Scientist: This site sets a mixed chemical problem: loops rich in proline and cysteine offer apolar surface, while several aspartates and glutamates bring negative charge. What side chains can satisfy both? The target is a bacterial ammonia monooxygenase sequence, perhaps one domain of it, and the binder is a nanobody. Numbering runs sequentially along each chain, not by an antibody scheme.

Target sequence: MARAKKAKDGYGRAYVRVDCPGCDGPHMLPVHGESRPNWAFNGYYERPTLSPSILVTYNGKDADTPEGCPSVCHSFVTDGRIQFLDDCTHALRGQTVDLPEIEEHSDEA
Starting nanobody: QVQLVESGGGLVQAGGSLRLSCAASGFTSRNYRMYWYRQAPGKEREWVAAINLYVDVAEYADSVKGRFTISRDNAKNTVYLQMNSLKPEDTAVYYCYVYRFGGYWGQGTQVTVSA

A model of the two together, with the target as the first chain:
Amino acid sequence: MARAKKAKDGYGRAYVRVDCPGCDGPHMLPVHGESRPNWAFNGYYERPTLSPSILVTYNGKDADTPEGCPSVCHSFVTDGRIQFLDDCTHALRGQTVDLPEIEEHSDEA
Amino acid sequence: QVQLVESGGGLVQAGGSLRLSCAASGFTSRNYRMYWYRQAPGKEREWVAAINLYVDVAEYADSVKGRFTISRDNAKNTVYLQMNSLKPEDTAVYYCYVYRFGGYWGQGTQVTVSA
């Protein structure tokens, strides 16, 4: 079962999505695009490698990001595993775990 | 759609125990974190505890460490908050919260701890 999948945003722009077990957010990564920075992606959805690192910062001004939610999630994704760096503010800081398998909706191919 | 339903609240004397449940339904994919918050009258909502459901690691606010334990049932999409050695200061409406998909709050369950 895959650990990454193709995804699109509300404007139809293409991404590779991985689901982060540390911050509970999907990470949406452009991997080949015409006008924006891209991650290098090995093309293996079952064991993805994406480079460089993924840094997500939650700024805390969002009223829907309550106290105790992660404010920094910083990771490398290699061969279907996610390595969390020490500057993460969540419980998986400094650990490497398998990326979760992505569950599919009934309307996906 | 997504629903979070808290239960298990009630009236208890100081020193007593309660176990709260948060049942989640309507998610189309797994969530990997679940949170407990509480709000006393006239106060801001405050974080109580969180669990990472992927590795079963829990975190607690200092005010509840050693007294409260968060856990989950792997077979049911349910997270628990075991509250021991309850104090009047723990009186609040307790909410579960899931960050994924833009944030969802339960409706809350009242916990009242009498002196």

Colleague: Structures and outcomes alike are computed, not measured: a model scores each predicted interface, and real binding remains unknown.

Scientist: The first step makes one edit, p.Thr28Gln in CDR1. What is at stake?

Colleague: Thr28 packs against the target's His105. With Gln28 the design is a poorer predicted binder, so the start remains the running best. The model finds no reliable placement for the new side chain. Gln is longer, and may fit less well there.

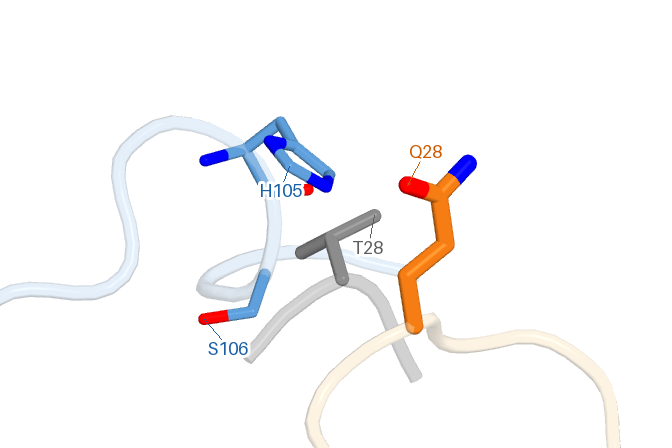
p.Thr28Gln in close-up, with the old side chain gray, the new one orange, and the target's His105 and Ser106 blue. Throughout, dashed lines are the polar contacts of just the one model drawn; the text follows the consensus of the predictions, so the two can differ.

Scientist: Next come p.Asn31Ile in CDR1 and p.Tyr99Val in CDR3, together.

Colleague: Asn31 only grazes the target's Asp24, whereas Tyr99 packs on its Tyr58 and Cys69. The modelled interface improves, and both edits are carried forward. Yet Ile31 still only grazes Asp24, and Val99 has no lasting contact. The pose shifts: binder Tyr32 now packs on target Asp24 and Asn52 on Leu92, while Tyr35 and Tyr37 lose contacts. This exchange doesn't clearly explain the gain, nor can the two edits be separated.

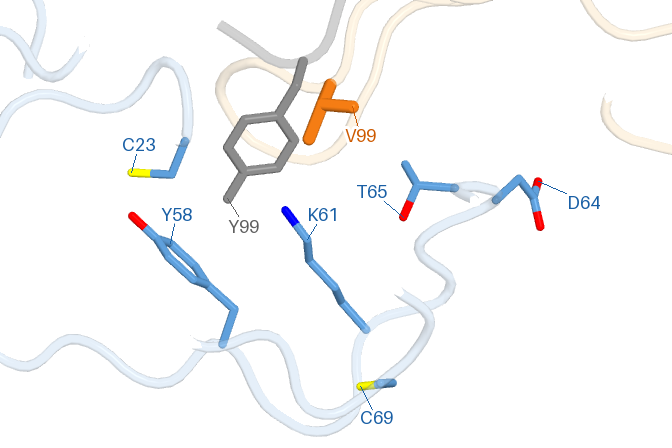
p.Tyr99Val in close-up, with the target's Tyr58, Asp64 and Cys69 among the residues drawn.

Scientist: On that background, the step combines p.Tyr32Phe, p.Val99Leu and p.Gly103Lys. What did the old residues do?

Colleague: Tyr32 packs on the target's Pro21, Asp24 and Pro100, and its backbone hydrogen-bonds to Asp24. Val99 and Gly103 have no steady contact. The trio scores above the running best and replaces it. Phe32 packs on target Asp19, Pro21 and Pro100; Leu99 packs on Asp24; Lys103 forms salt bridges with Asp62 and Asp64. Binder Arg33 also gains a salt bridge to Asp24, while Arg100 loses its own. Placing a positive lysine near acids plausibly helps, but credit belongs to the set.

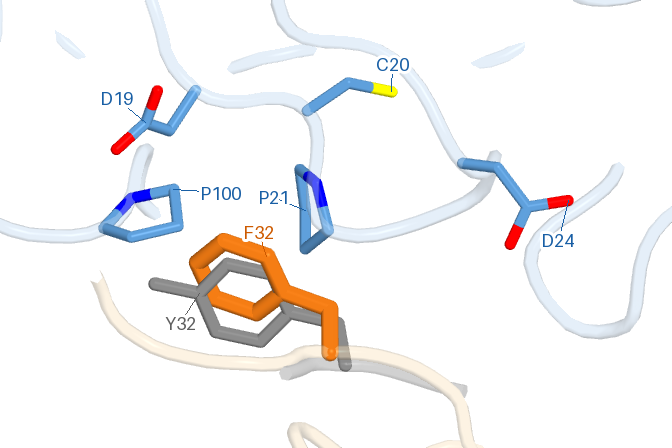
p.Tyr32Phe in close-up, with the target's Asp19, Pro21, Asp24 and Pro100 among the residues drawn.

Scientist: Now p.Phe32Gly alone. Does the ring matter?

Colleague: Phe32 lies against target Asp19, Pro21 and Pro100. Its removal is predicted to be strongly harmful, and the running best stays. Gly32 has no confidently modelled position. The likely reason is simple: glycine has no side chain to cover those prolines.

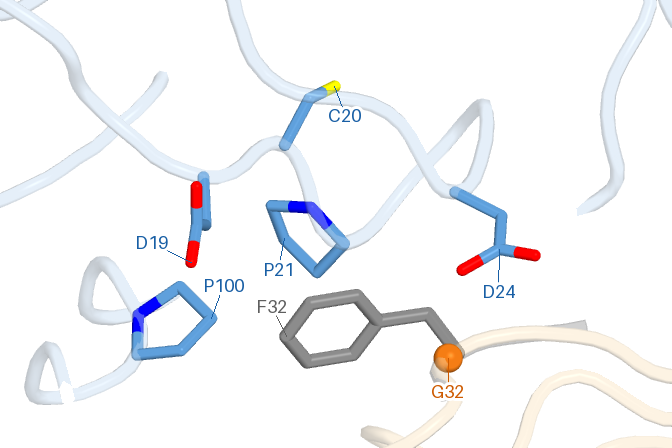
p.Phe32Gly in close-up, with the target's Asp19, Pro21, Asp24 and Pro100 among the residues drawn.

Scientist: In CDR2, p.Val55Tyr swaps a small apolar side chain for a large aromatic one.

Colleague: Val55 packs on the target's Leu92. The edit gives a far weaker expected binder and is dropped. Tyr55 cannot be placed with confidence; its extra bulk probably doesn't suit this spot.

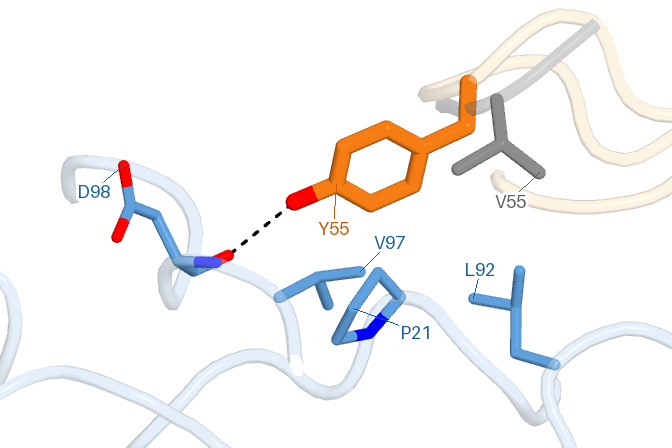
p.Val55Tyr in close-up, with the target's Pro21, Leu92, Val97 and Asp98.

Scientist: Three CDR1 edits follow: p.Thr28Leu, p.Ser29Pro and p.Phe32Arg.

Colleague: In the running best, Thr28 hydrogen-bonds to target Glu108, Ser29 grazes Arg17, and Phe32 packs on Asp19, Pro21 and Pro100. The combination scores far below that design, which stands. None of the three new residues has a dependable modelled placement. Losing the aromatic ring may contribute, but the edits can't be ranked.

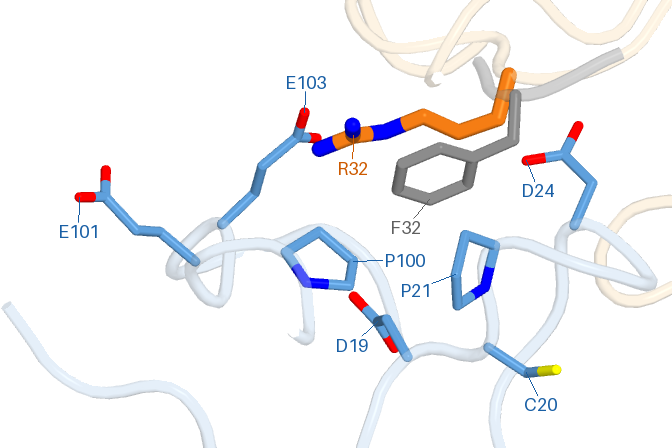
p.Phe32Arg in close-up, with the target's Asp19, Pro21, Pro100 and Glu101 among the residues drawn.

Scientist: In CDR3, p.Tyr97Thr joins p.Leu99Asn. Both new residues are polar and smaller or similar in size.

Colleague: Tyr97 packs on the target's Pro66, and Leu99 on its Asp24. The modelled interface deteriorates badly, so neither edit is kept. Thr97 has no steady contact and Asn99 only skims Asp24. The pose moves, costing binder Arg33, Tyr35 and Tyr37 contacts as well. Lost apolar and aromatic surface is a reasonable explanation for the pair.

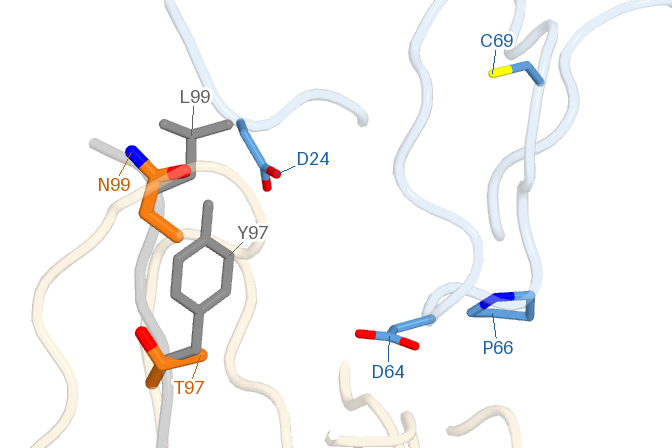
p.Leu99Asn and p.Tyr97Thr in close-up, with the target's Asp24, Asp64, Pro66 and Cys69.

Scientist: The next step has p.Arg30Trp, p.Arg33Asn and p.Val57Ile. Can asparagine stand in for arginine?

Colleague: Arg30 has no steady contact and Val57 packs on target Ala91. Arg33 does more: a hydrogen bond to the backbone of Gly22, packing on Cys23 and Pro70, and a salt bridge with Asp24. The triple edit is a poorer predicted binder and isn't adopted. Asn33 keeps the Gly22 bond and hydrogen-bonds to Asp24, but is neutral and loses the packing. Trp30 still finds nothing steady, and Ile57 still meets Ala91. The lost charge at 33 may matter, though the step doesn't isolate it.

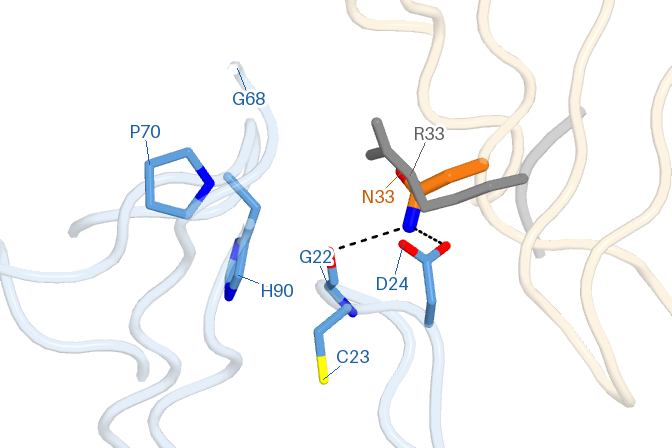
p.Arg33Asn in close-up, with the target's Gly22, Cys23, Asp24 and Pro70 among the residues drawn.

Scientist: What if position 33 becomes aromatic, with p.Arg33Trp plus p.Lys103Tyr?

Colleague: Both old residues form salt bridges: Arg33 with target Asp24, Lys103 with Asp62 and Asp64. The pair scores below the running best, which is retained. Trp33 hydrogen-bonds to the backbones of Pro21 and Gly22 and packs on His90, but Tyr103 has no steady contact. Removing two positive charges beside acids is the likely cost.

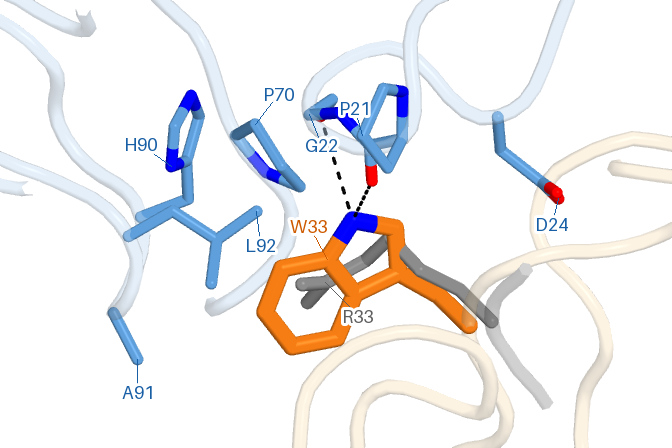
p.Arg33Trp in close-up, with the target's Pro21, Gly22, Asp24 and His90 among the residues drawn.

Scientist: And p.Thr28Ser, p.Tyr54His and p.Phe101Leu together?

Colleague: Thr28 hydrogen-bonds to target Glu108. Tyr54 packs on Pro21, Val97 and Pro100 and hydrogen-bonds to the backbone of Asp98; Phe101 packs on Arg17, Pro26, Glu108 and Ala109. The set is expected to be a much weaker binder, and is set aside. The model trusts no placement for any replacement. Reduced aromatic surface at 54 and 101 may be part of it, but the blame stays shared.

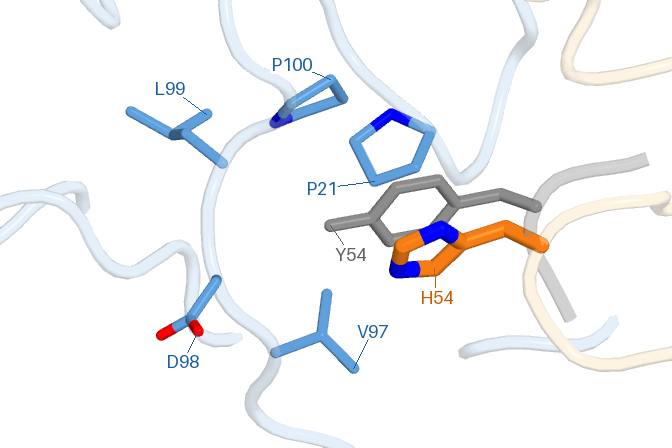
p.Tyr54His in close-up, with the target's Pro21, Val97, Asp98 and Pro100 among the residues drawn.

Scientist: A single, subtle edit: p.Leu99Val.

Colleague: Leu99 packs on target Asp24. The shorter valine is predicted to be helpful, and becomes part of the running best. Val99 keeps that contact. Elsewhere, binder Tyr35 gains packing on Pro70, Asn52 on Leu92 and Glu59 on Ala91, though Lys103 loses its salt bridge with Asp64. A slimmer side chain may let its neighbours settle closer.

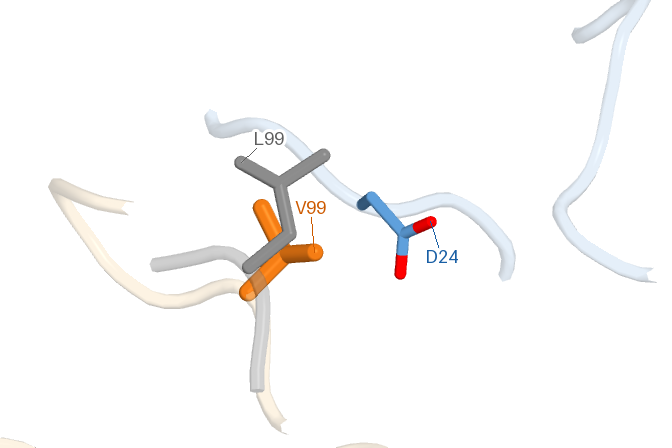
p.Leu99Val in close-up, with the target's Asp24.

Scientist: From there, p.Phe32Ile and p.Tyr97Met keep both positions apolar but remove the rings.

Colleague: Phe32 covers target Asp19, Pro21 and Pro100; Tyr97 covers Pro66 and Cys69. Together the edits are predicted to be very harmful and go no further. Ile32 retains only Pro21, and Met97 merely brushes Pro66 and Cys69. Binder Arg33 also loses hydrogen bonds to the backbones of Pro21 and Cys23. Apolar character alone seems insufficient; the flat aromatic surface probably counts.

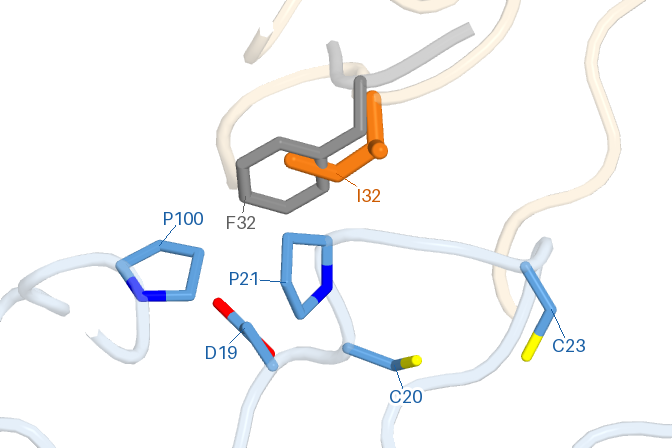
p.Phe32Ile in close-up, with the target's Asp19, Pro21, Cys23 and Pro100 among the residues drawn.

Scientist: Now p.Arg30Ser, p.Val99Tyr and p.Lys103Ser.

Colleague: Arg30 touches nothing steadily, Val99 packs on target Asp24, and Lys103 hydrogen-bonds to the backbone of Asp64. The modelled interface deteriorates sharply, leaving the running best unchanged. Ser30 is still without steady contact, Tyr99 still packs on Asp24, and Ser103 barely reaches Asp64. Bulk at 99 and a lost lysine at 103 are both plausible causes.

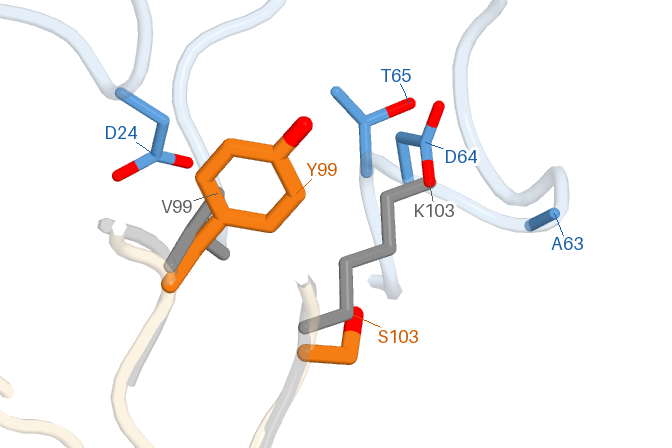
p.Val99Tyr and p.Lys103Ser in close-up, with the target's Asp24, Ala63, Asp64 and Thr65.

Scientist: What about p.Ser29Lys with p.Arg33Asp, which reverses a charge?

Colleague: Ser29 lightly touches target Arg17, Ser106 and Asp107. Arg33 bonds to the backbones of Pro21 and Cys23, packs on Gly22 and Cys23, and has its salt bridge with Asp24. The pair scores far below the running best and is rejected. Neither new residue is placed reliably. Asp33 would put negative charge near Asp24, a likely source of repulsion, but Lys29 may also hurt.

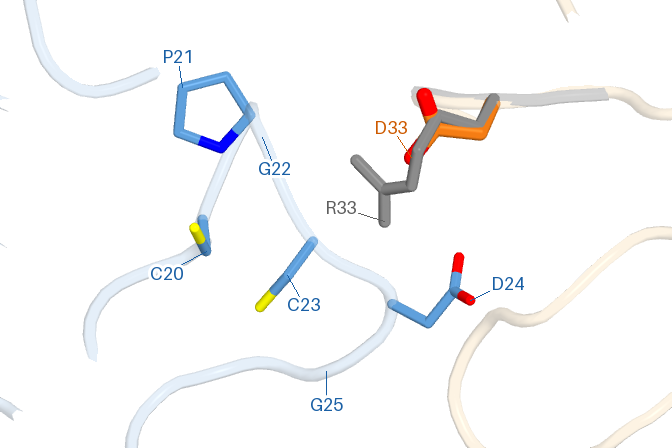
p.Arg33Asp laid onto the earlier design's pose, with the target's Pro21, Gly22, Cys23 and Asp24 among the residues drawn.

Scientist: Does more positive charge help? This step has p.Phe32Arg, p.Val99Arg and p.Lys103Asn.

Colleague: The old residues are the ring on target Asp19, Pro21 and Pro100, the valine on Asp24, and the lysine bonded to the backbone of Asp64. The result is a far poorer predicted binder, so nothing carries over. No replacement has a trustworthy position. Nearby acids evidently don't make every arginine welcome; losing the apolar side chains at 32 and 99 may outweigh the added charge.

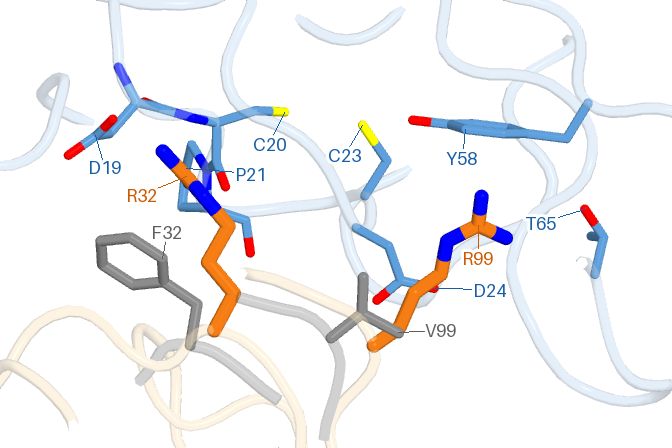
p.Phe32Arg and p.Val99Arg laid onto the earlier design's pose, with the target's Asp19, Pro21, Asp24 and Tyr58 among the residues drawn.

Scientist: And p.Ser29Gly by itself?

Colleague: Ser29 has only light contact with target Arg17, Ser106 and Asp107. Even so, the edit is expected to give a much weaker binder, and the running best holds. Gly29 has no steady contact, and binder Arg33, Tyr35 and Glu59 each lose one elsewhere. Such slight direct contacts don't explain so large a drop.

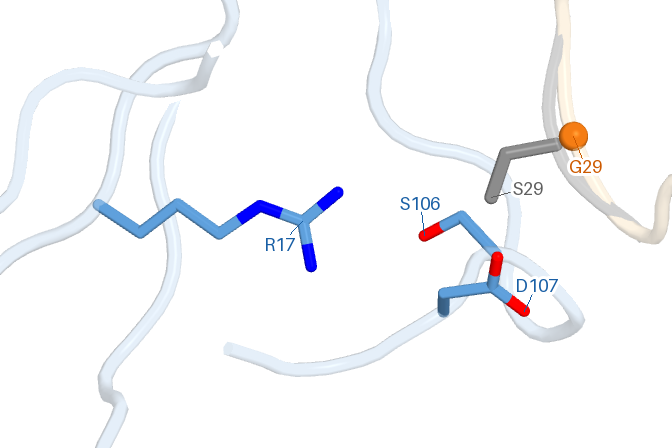
p.Ser29Gly in close-up, with the target's Arg17, Ser106 and Asp107.

Scientist: Which design finishes best?

Colleague: The one reached with p.Leu99Val. Relative to the start it carries p.Asn31Ile, p.Tyr32Phe, p.Tyr99Val and p.Gly103Lys, and it is a far better predicted binder, with a confidently modelled interface.

Final nanobody: QVQLVESGGGLVQAGGSLRLSCAASGFTSRIFRMYWYRQAPGKEREWVAAINLYVDVAEYADSVKGRFTISRDNAKNTVYLQMNSLKPEDTAVYYCYVVRFGKYWGQGTQVTVSA

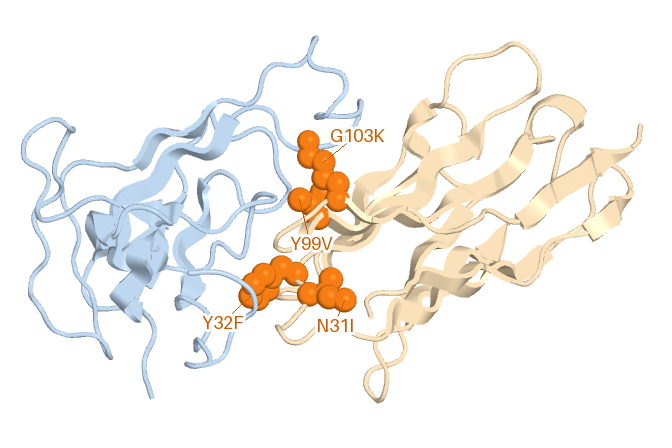
The whole final complex, with the target pale blue, the binder pale orange, and the side chains that differ from the start as orange spheres.

Scientist: So what does this target want from a binder?

Colleague: The predictions favor an aromatic ring at 32, best as Phe, against target Pro21 and Pro100; glycine fails there alone, and arginine and isoleucine fail in combinations. They favor Arg33 beside Asp24, with Asn, Trp and Asp all losing in mixed steps. Tyr54 and Tyr97 supply aromatic surface over Pro21, Pro100 and Pro66, and Phe101 packs near Pro26, though their replacements were never tested alone.

Small apolar residues suit two places: Val55 against Leu92, where Tyr alone is harmful, and Val99 near Asp24, where it beats Leu directly. Lys103 suits the acidic stretch around Asp64, with evidence only from combined edits. Keep Thr28 and Ser29 too, even though the contacts don't explain Ser29's importance. Avoid bulk at 55 and 99, negative charge at 33, and trading the ring at 32 for charge.